The target is a DUF1902 domain-containing protein from Pseudonocardiaceae, possibly a single domain of it. Its site spans helices, strands and loops, mixing acidic side chains with aromatic and aliphatic ones.

Target sequence: MNSTIAIMLQFDWGTGPFWVSVDGEIPYDCCPDEINEVVPLSDELIDAVAEWDERMQRTYNDDVPQDSGIQDPEEEARWKDEGRELARRLKAEVGADVRVEYAPLGGAVEIIEG

Starting antibody Fv: VH: QVQLQESGPGLVKPSETLSLTCTVSGGSVSSGSKSWGWIRQPPGKGLEWIGSIYYRGFTIYNPSLKSRVTISVDTSKNQFSLKMNSMTAADTAVYYCARIKKLYDYDSGNSISAYFGYWGQGTLVTVSS VL: QSALTQPPSVSGAPGQRVAISCTGSSADIGAGNLVHWYQQLPRTAPKLLIYGSSYRASGVPDRFSGSQSGTSASLVITGLQPEDEADYFCQSVDSLSKRAVFGTGTKVTVL

This is the structural model for those sequences.
């Protein structure tokens, strides 16, 4: 009852994309290679999250950082929607005992209920 | 208990390439969430970030040094490295390796930051004829 | 790459309070950027002191505290001790470039 795990899916360059909190402590980032040490996830989901993350990671523009990101607003919106669907898949795999959140790039945290 | 140890030459001639390694113990360099940085400090002066290597090899460099710097990971030796070309006397400094930690803060609107949680002891590199 | 601005030095007698400012642009601090602090004792490597603007690193005494408001952050040392004599550096990540930026450094002298 007192021990809780929360997982948030959130993109940022060079981090994540999983963010893990245990018992309300400050979240730490966790890569796809390591998330199974926290909760068991299918290889298919892990690979899908890794691919989703990599698509945005490679948009980093070191010469002109303000140009980083997906430039087409409709493509960016689709990428954000894919992240939300990945978070829903994550919730389905971890079940009721693990809180799942999604933080779309530039947006507020969303609690994912199923 | 992650520990970091820098190694490499203490003296480099002008125009040559500096090559430093950082040996990691008490943890793995290949852990995907772990990230590593290089920082330097000229004698009597402040800290200057050189560059960082993150998840899956994502690297970011100080723009003033970017043209001369490469950071890489060698998983077989549990090490990460700094190479810096075209050294000059202005590059004389203590060089530190460090482990980067990331922070998410709900209270500040979901801010993500990075800081240097563990540091090596530092190694002095002098650039001199 | 610009540095965060700190006073070059501050001083205080044992038991007194000193404060160190750290000022940057809105891209460095302010608009959600967090500030971290390091202590560097003479002839040693820097050591993490405060992270996330206000969290103390393991083993750091309660007399060290950090805060942030706007484009400015502050490290406060209360009950100043002789062993607190050191250089102190702030650091943030540039919100645009995601690059690390250190402050210019402050020498604390215990009188």
């Amino acid at each position: 009852m007192n021990s809780t795990i929360a997982i948030m899916l959130q993109f940022d360059w060079g981090t994540g994309p999983f963010w893990v909190s245990v018992d309300g402590e400050i979240p730490y980032d966790c890569c796809p290679d390591e998330i199974n040490e926290v909760v068991p996830l299918s290889d298919e989901l892990i690979d899908a999250v890794a691919e989703w993350d990599e698509r945005m990671q490679r948009t980093y523009n070191d010469d002109v950082p303000q140009d980083s990101g997906i430039q087409d607003p409709e493509e960016e919106a689709r990428w954000k929607d894919e992240g939300r669907e990945l978070a829903r898949r994550l919730k389905a795999e971890v079940g009721a005992d693990v809180r799942v959140e999604y933080a779309p790039l530039g947006g507020a945290v969303e609690i994912i209920e199923g | 208990q992650v520990q970091l140890q820098e190694s490499g030459p203490g003296l480099v001639k002008p125009s040559e390439t500096l090559s430093l390694t950082c040996t990691v113990s008490g943890g793995s360099v290949s852990s995907g969430s772990k990230s590593w940085g290089w920082i330097r400090q000229p004698p009597g002066k402040g800290l200057e970030w050189i560059g960082s290597i993150y998840y899956r090899g994502f690297t970011i460099y100080n723009p003033s040094l970017k043209s001369r710097v490469t950071i890489s990971v060698d998983t077989s030796k549990n090490q990460f490295s700094l190479k810096m070309n075209s050294m000059t006397a202005a590059d004389t400094a203590v060089y530190y390796c460090a482990r980067i930690k990331k922070l998410y803060d709900y209270d500040s609107g979901n801010s993500i930051s990075a800081y240097f949680g563990y540091w090596g002891q530092g190694t002095l590199v002098t650039v001199s004829s | 790459q610009s540095a965060l601005t700190q006073p070059p030095s501050v001083s205080g007698a044992p038991g007194q309070r000193v404060a160190i400012s750290c000022t940057g642009s809105s891209a460095d601090i302010g608009a959600g950027n967090l500030v971290h602090w390091y202590q560097q004792l003479p002839r040693t490597a820097p050591k993490l002191l405060i992270y996330g603007s206000s969290y103390r690193a393991s083993g750091v005494p309660d007399r060290f505290s950090g805060s942030q408001s706007g484009t400015s952050a502050s490290l406060v040392i209360t009950g100043l001790q002789p062993e607190d004599e050191a250089d102190y550096f702030c650091q943030s990540v540039d919100s645009l470039s995601k690059r690390a930026v250190f402050g210019t450094g402050t020498k604390v002298t215990v009188l």

All structures and outcomes here were computed, not measured. Binder residues are marked HC (heavy chain) or LC (light chain), and unmarked residues are the target's. Numbering runs sequentially along each chain. Each variant was made from the template, the best design up to that point.

The first variant changed HC L to I at position 103 and HC I to T at position 112. The leucine had rested on I26, the isoleucine on D12 and W19. Predicted binding placed the pair above the starting design, making it the template. Both positions kept their partners, and HC T112 added a hydrogen bond to D12. A hydroxyl plausibly suits that carboxylate, though neither mutation was tested alone.

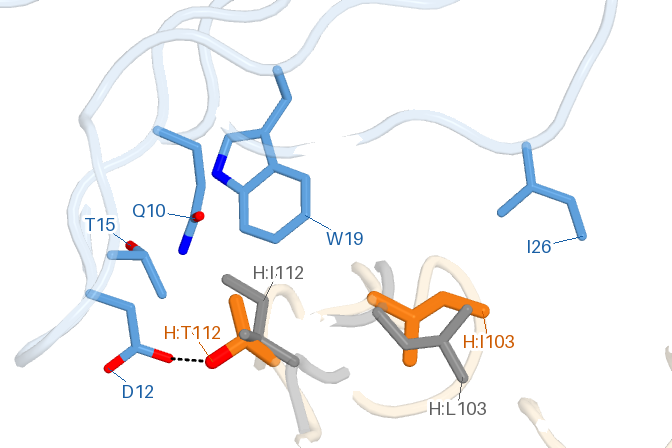
HC I to T at position 112 and L to I at position 103 near D12, W19 and I26, with old side chains gray, new ones orange and target residues blue. The close-ups each come from a single predicted structure, whose polar contacts are dashed; only those that persist from model to model count as bonds in the text.

Next came HC K to D at position 102 and HC S to A at position 111. The lysine had formed a salt bridge with D29 and a hydrogen bond to the G14 backbone; the serine had no stable contact. This was a large predicted loss for binding. Both bonds vanished and HC D102 sat close to D29, so charge repulsion was a likely cause.

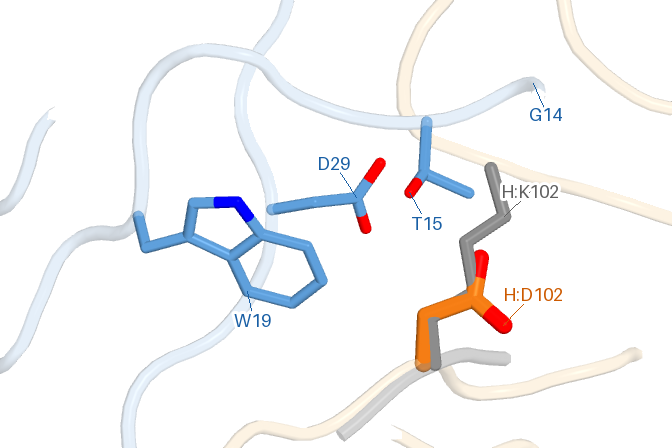
HC K to D at position 102, with G14, T15, W19 and D29.

HC Y to P at position 106 was paired with LC S to Y at position 97. The tyrosine had touched P27 and hydrogen-bonded to E101, while the serine touched P65 and made a backbone hydrogen bond with Y60. Per the model, the pair probably impaired recognition. The proline held no contact, and the new tyrosine lay against P65 and Q66 without the Y60 bond. Either loss could have mattered.

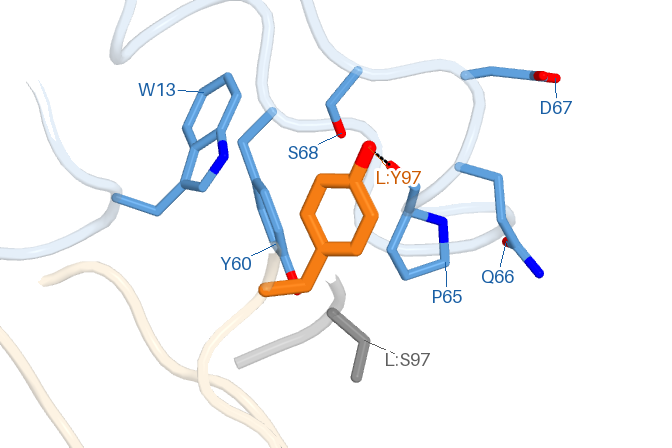
LC S to Y at position 97, with Y60, P65 and Q66.

HC I to V at position 60 shortened a side chain that had grazed Y60 and D62. It was expected to leave the complex about as stable, and the template stayed. Valine settled against Y60, suggesting that the extra methyl group was dispensable.

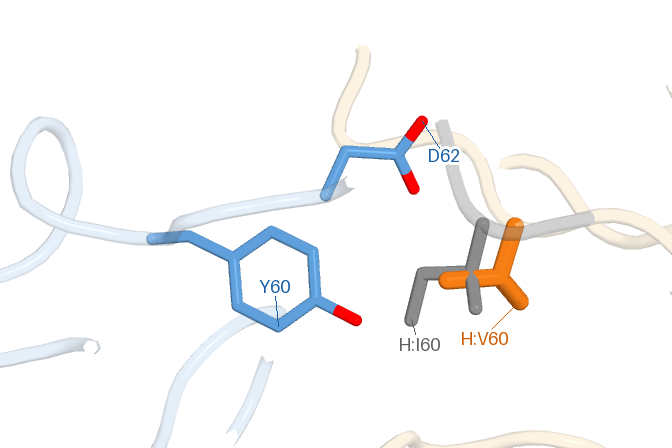
HC I to V at position 60, with Y60 and D62.

Another variant combined HC F to L at position 58 with HC T to P at position 112. The phenylalanine had contacted W13, G14 and Y60, the threonine D12 and W19. Modelling placed it level with the template, which was retained. Leucine kept W13 and Y60, and proline kept both partners without the hydrogen bond, so that bond appeared inessential here.

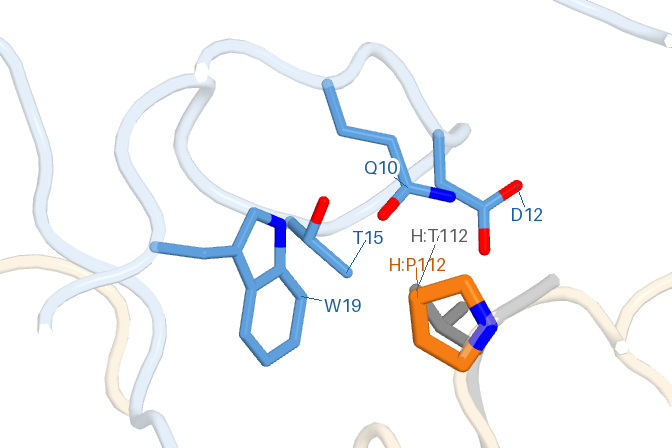
HC T to P at position 112, with D12 and W19.

HC F to Y at position 58 and HC Y to F at position 106 altered the ring lying on W13, G14 and Y60 and the ring bonded to E101. The pair was binding-neutral in prediction and was not kept. HC Y58 shifted to Q57 and R58 and hydrogen-bonded to E54, while HC F106 lost its bond and touched M8 and P27. Gains and losses may have cancelled.

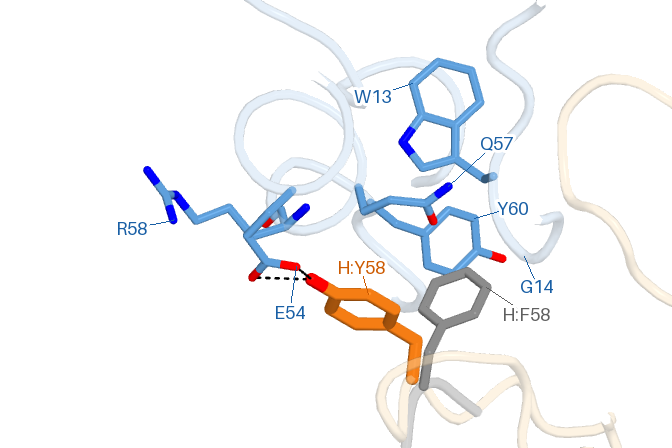
HC F to Y at position 58, with W13, E54, Q57, R58 and Y60.

HC Y to A at position 61 came with LC K to L at position 98. The tyrosine had only brushed D62, and the lysine had formed a salt bridge with D12. According to the model, recognition probably suffered. Neither replacement held a contact, and the bridge from HC K102 to D29 also disappeared, pointing to poorer charge pairing.

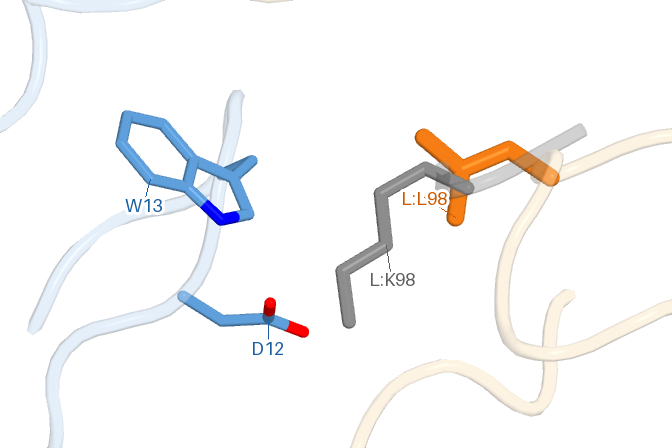
LC K to L at position 98, with D12 and W13.

HC F to D at position 58 and HC T to S at position 112 again replaced the ring on W13, G14 and Y60 and the threonine on D12 and W19. They were expected to weaken the complex greatly. The binder adopted a different pose, with HC D58 near D62 and the serine disengaged. Repulsion and lost nonpolar packing were plausible causes, though the rearrangement blurred each mutation's share.

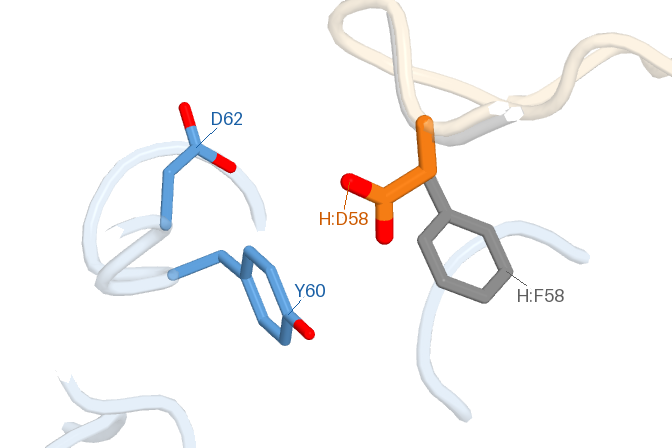
HC F to D at position 58, with Y60 and D62 and the old binder overlaid on the new pose.

HC Y to F at position 55 removed the hydroxyl from a residue that touched G14 and hydrogen-bonded to D53. Computed binding came out level with the template, which stood. The phenylalanine had no lasting contact, and the contacts did not explain why this cost so little.

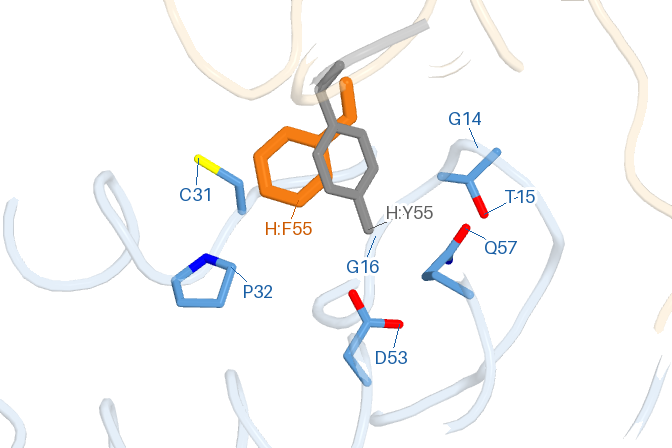
HC Y to F at position 55, with G14, C31 and D53.

HC F to L at position 58 returned, now with HC D to V at position 105. The ring had lain on W13, G14 and Y60; the aspartate had no regular partner. This was a predicted gain for binding and became the template. Leucine retained W13 and Y60, valine made no stable contact, and HC Y55 gained a backbone hydrogen bond with G14. Removing a negative charge near an acidic target may have helped, but that effect was not isolated.

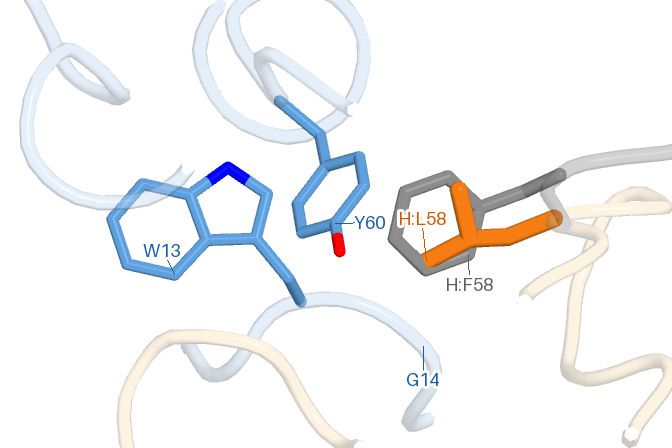
HC F to L at position 58, with W13, G14 and Y60.

HC I to R at position 60 accompanied HC Y to M at position 104. The isoleucine had touched Y60, the tyrosine M8, Q10 and W19. Per the model, recognition probably remained intact, and the template was unchanged. Arginine bridged to D62 as HC K66 lost its own bridge there, while methionine kept M8 and W19 and traded Q10 for P27. Contacts seemed mostly redistributed.

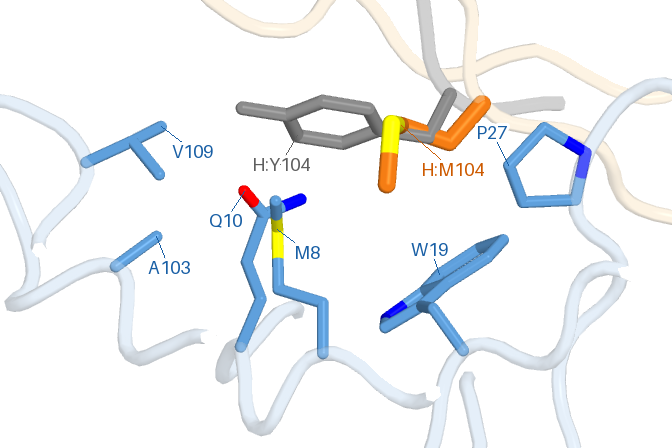
HC Y to M at position 104, with M8, Q10, W19 and P27.

LC V to Y at position 93 enlarged a residue with no persistent target contact. The mutation was expected to strengthen the complex and was carried forward. Tyrosine also stayed off the target, but HC K101 and HC I103 now reached Y28, and HC Y104 formed a backbone hydrogen bond with P27, while some contacts elsewhere lapsed. The larger ring may have repositioned the HC CDR3 loop.

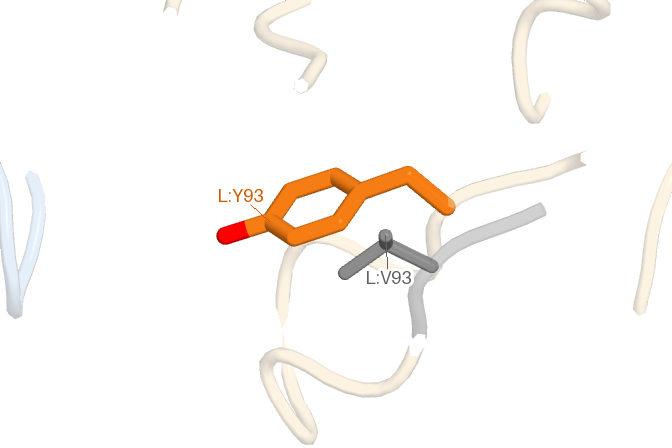
LC V to Y at position 93, with no target residue close enough to draw.

HC R to L at position 56 and HC V to D at position 105 replaced an arginine salt-bridged to E54 and a valine that by now touched I26. The prediction put this variant level with the template, and it was not adopted. Leucine lay against E54 and Q57, aspartate was disengaged, and contacts with Y28 were lost. This unexplained tolerance cast doubt on charge at HC position 105 as the source of the earlier gain.

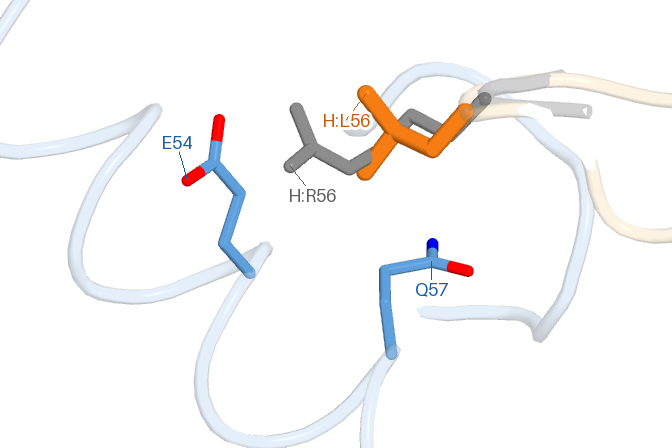
HC R to L at position 56, with E54 and Q57.

HC S to D at position 31 was tried with HC T to I at position 59. The serine had hydrogen-bonded to E34, and the threonine had skimmed D62. The pair was computed to be binding-neutral and was left out. Isoleucine still skimmed D62, while aspartate sat near E34, a like-charge pairing whose tolerance the contacts did not explain.

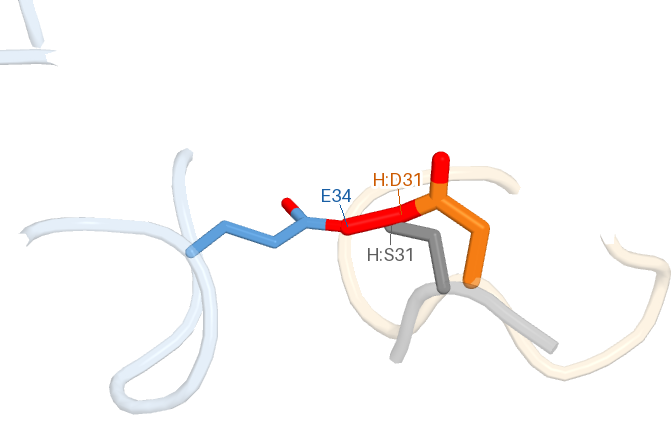
HC S to D at position 31, with E34.

The best design was the variant that introduced LC Y93, which also carried HC L58, HC I103, HC V105 and HC T112. Its predicted binding was far better than the starting design's, and its interface was modelled with confidence.

Final design: VH: QVQLQESGPGLVKPSETLSLTCTVSGGSVSSGSKSWGWIRQPPGKGLEWIGSIYYRGLTIYNPSLKSRVTISVDTSKNQFSLKMNSMTAADTAVYYCARIKKIYVYDSGNSTSAYFGYWGQGTLVTVSS VL: QSALTQPPSVSGAPGQRVAISCTGSSADIGAGNLVHWYQQLPRTAPKLLIYGSSYRASGVPDRFSGSQSGTSASLVITGLQPEDEADYFCQSYDSLSKRAVFGTGTKVTVL

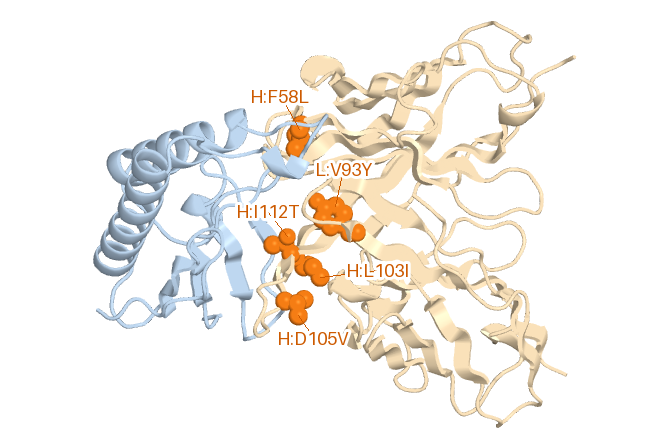
The final complex, with the target pale blue, the binder pale orange and side chains that differ from the start as orange spheres.

Overall, the predictions favored lysines at HC 102 and LC 98, facing D29 and D12, and an aromatic ring at HC 106 against P27. They favored leucine or an aromatic residue at HC 58, an aliphatic one at HC 103 against I26, and tyrosine or methionine at HC 104 over M8 and W19. Threonine at HC 112 suited D12 and W19, though proline was tolerated. Tyrosine at LC 93, apparently acting indirectly, gave the only gain traced to a single mutation. The predictions argued against aspartate at HC 58 or HC 102, proline at HC 106 and loss of the charge at LC 98, although each was seen only alongside a second mutation.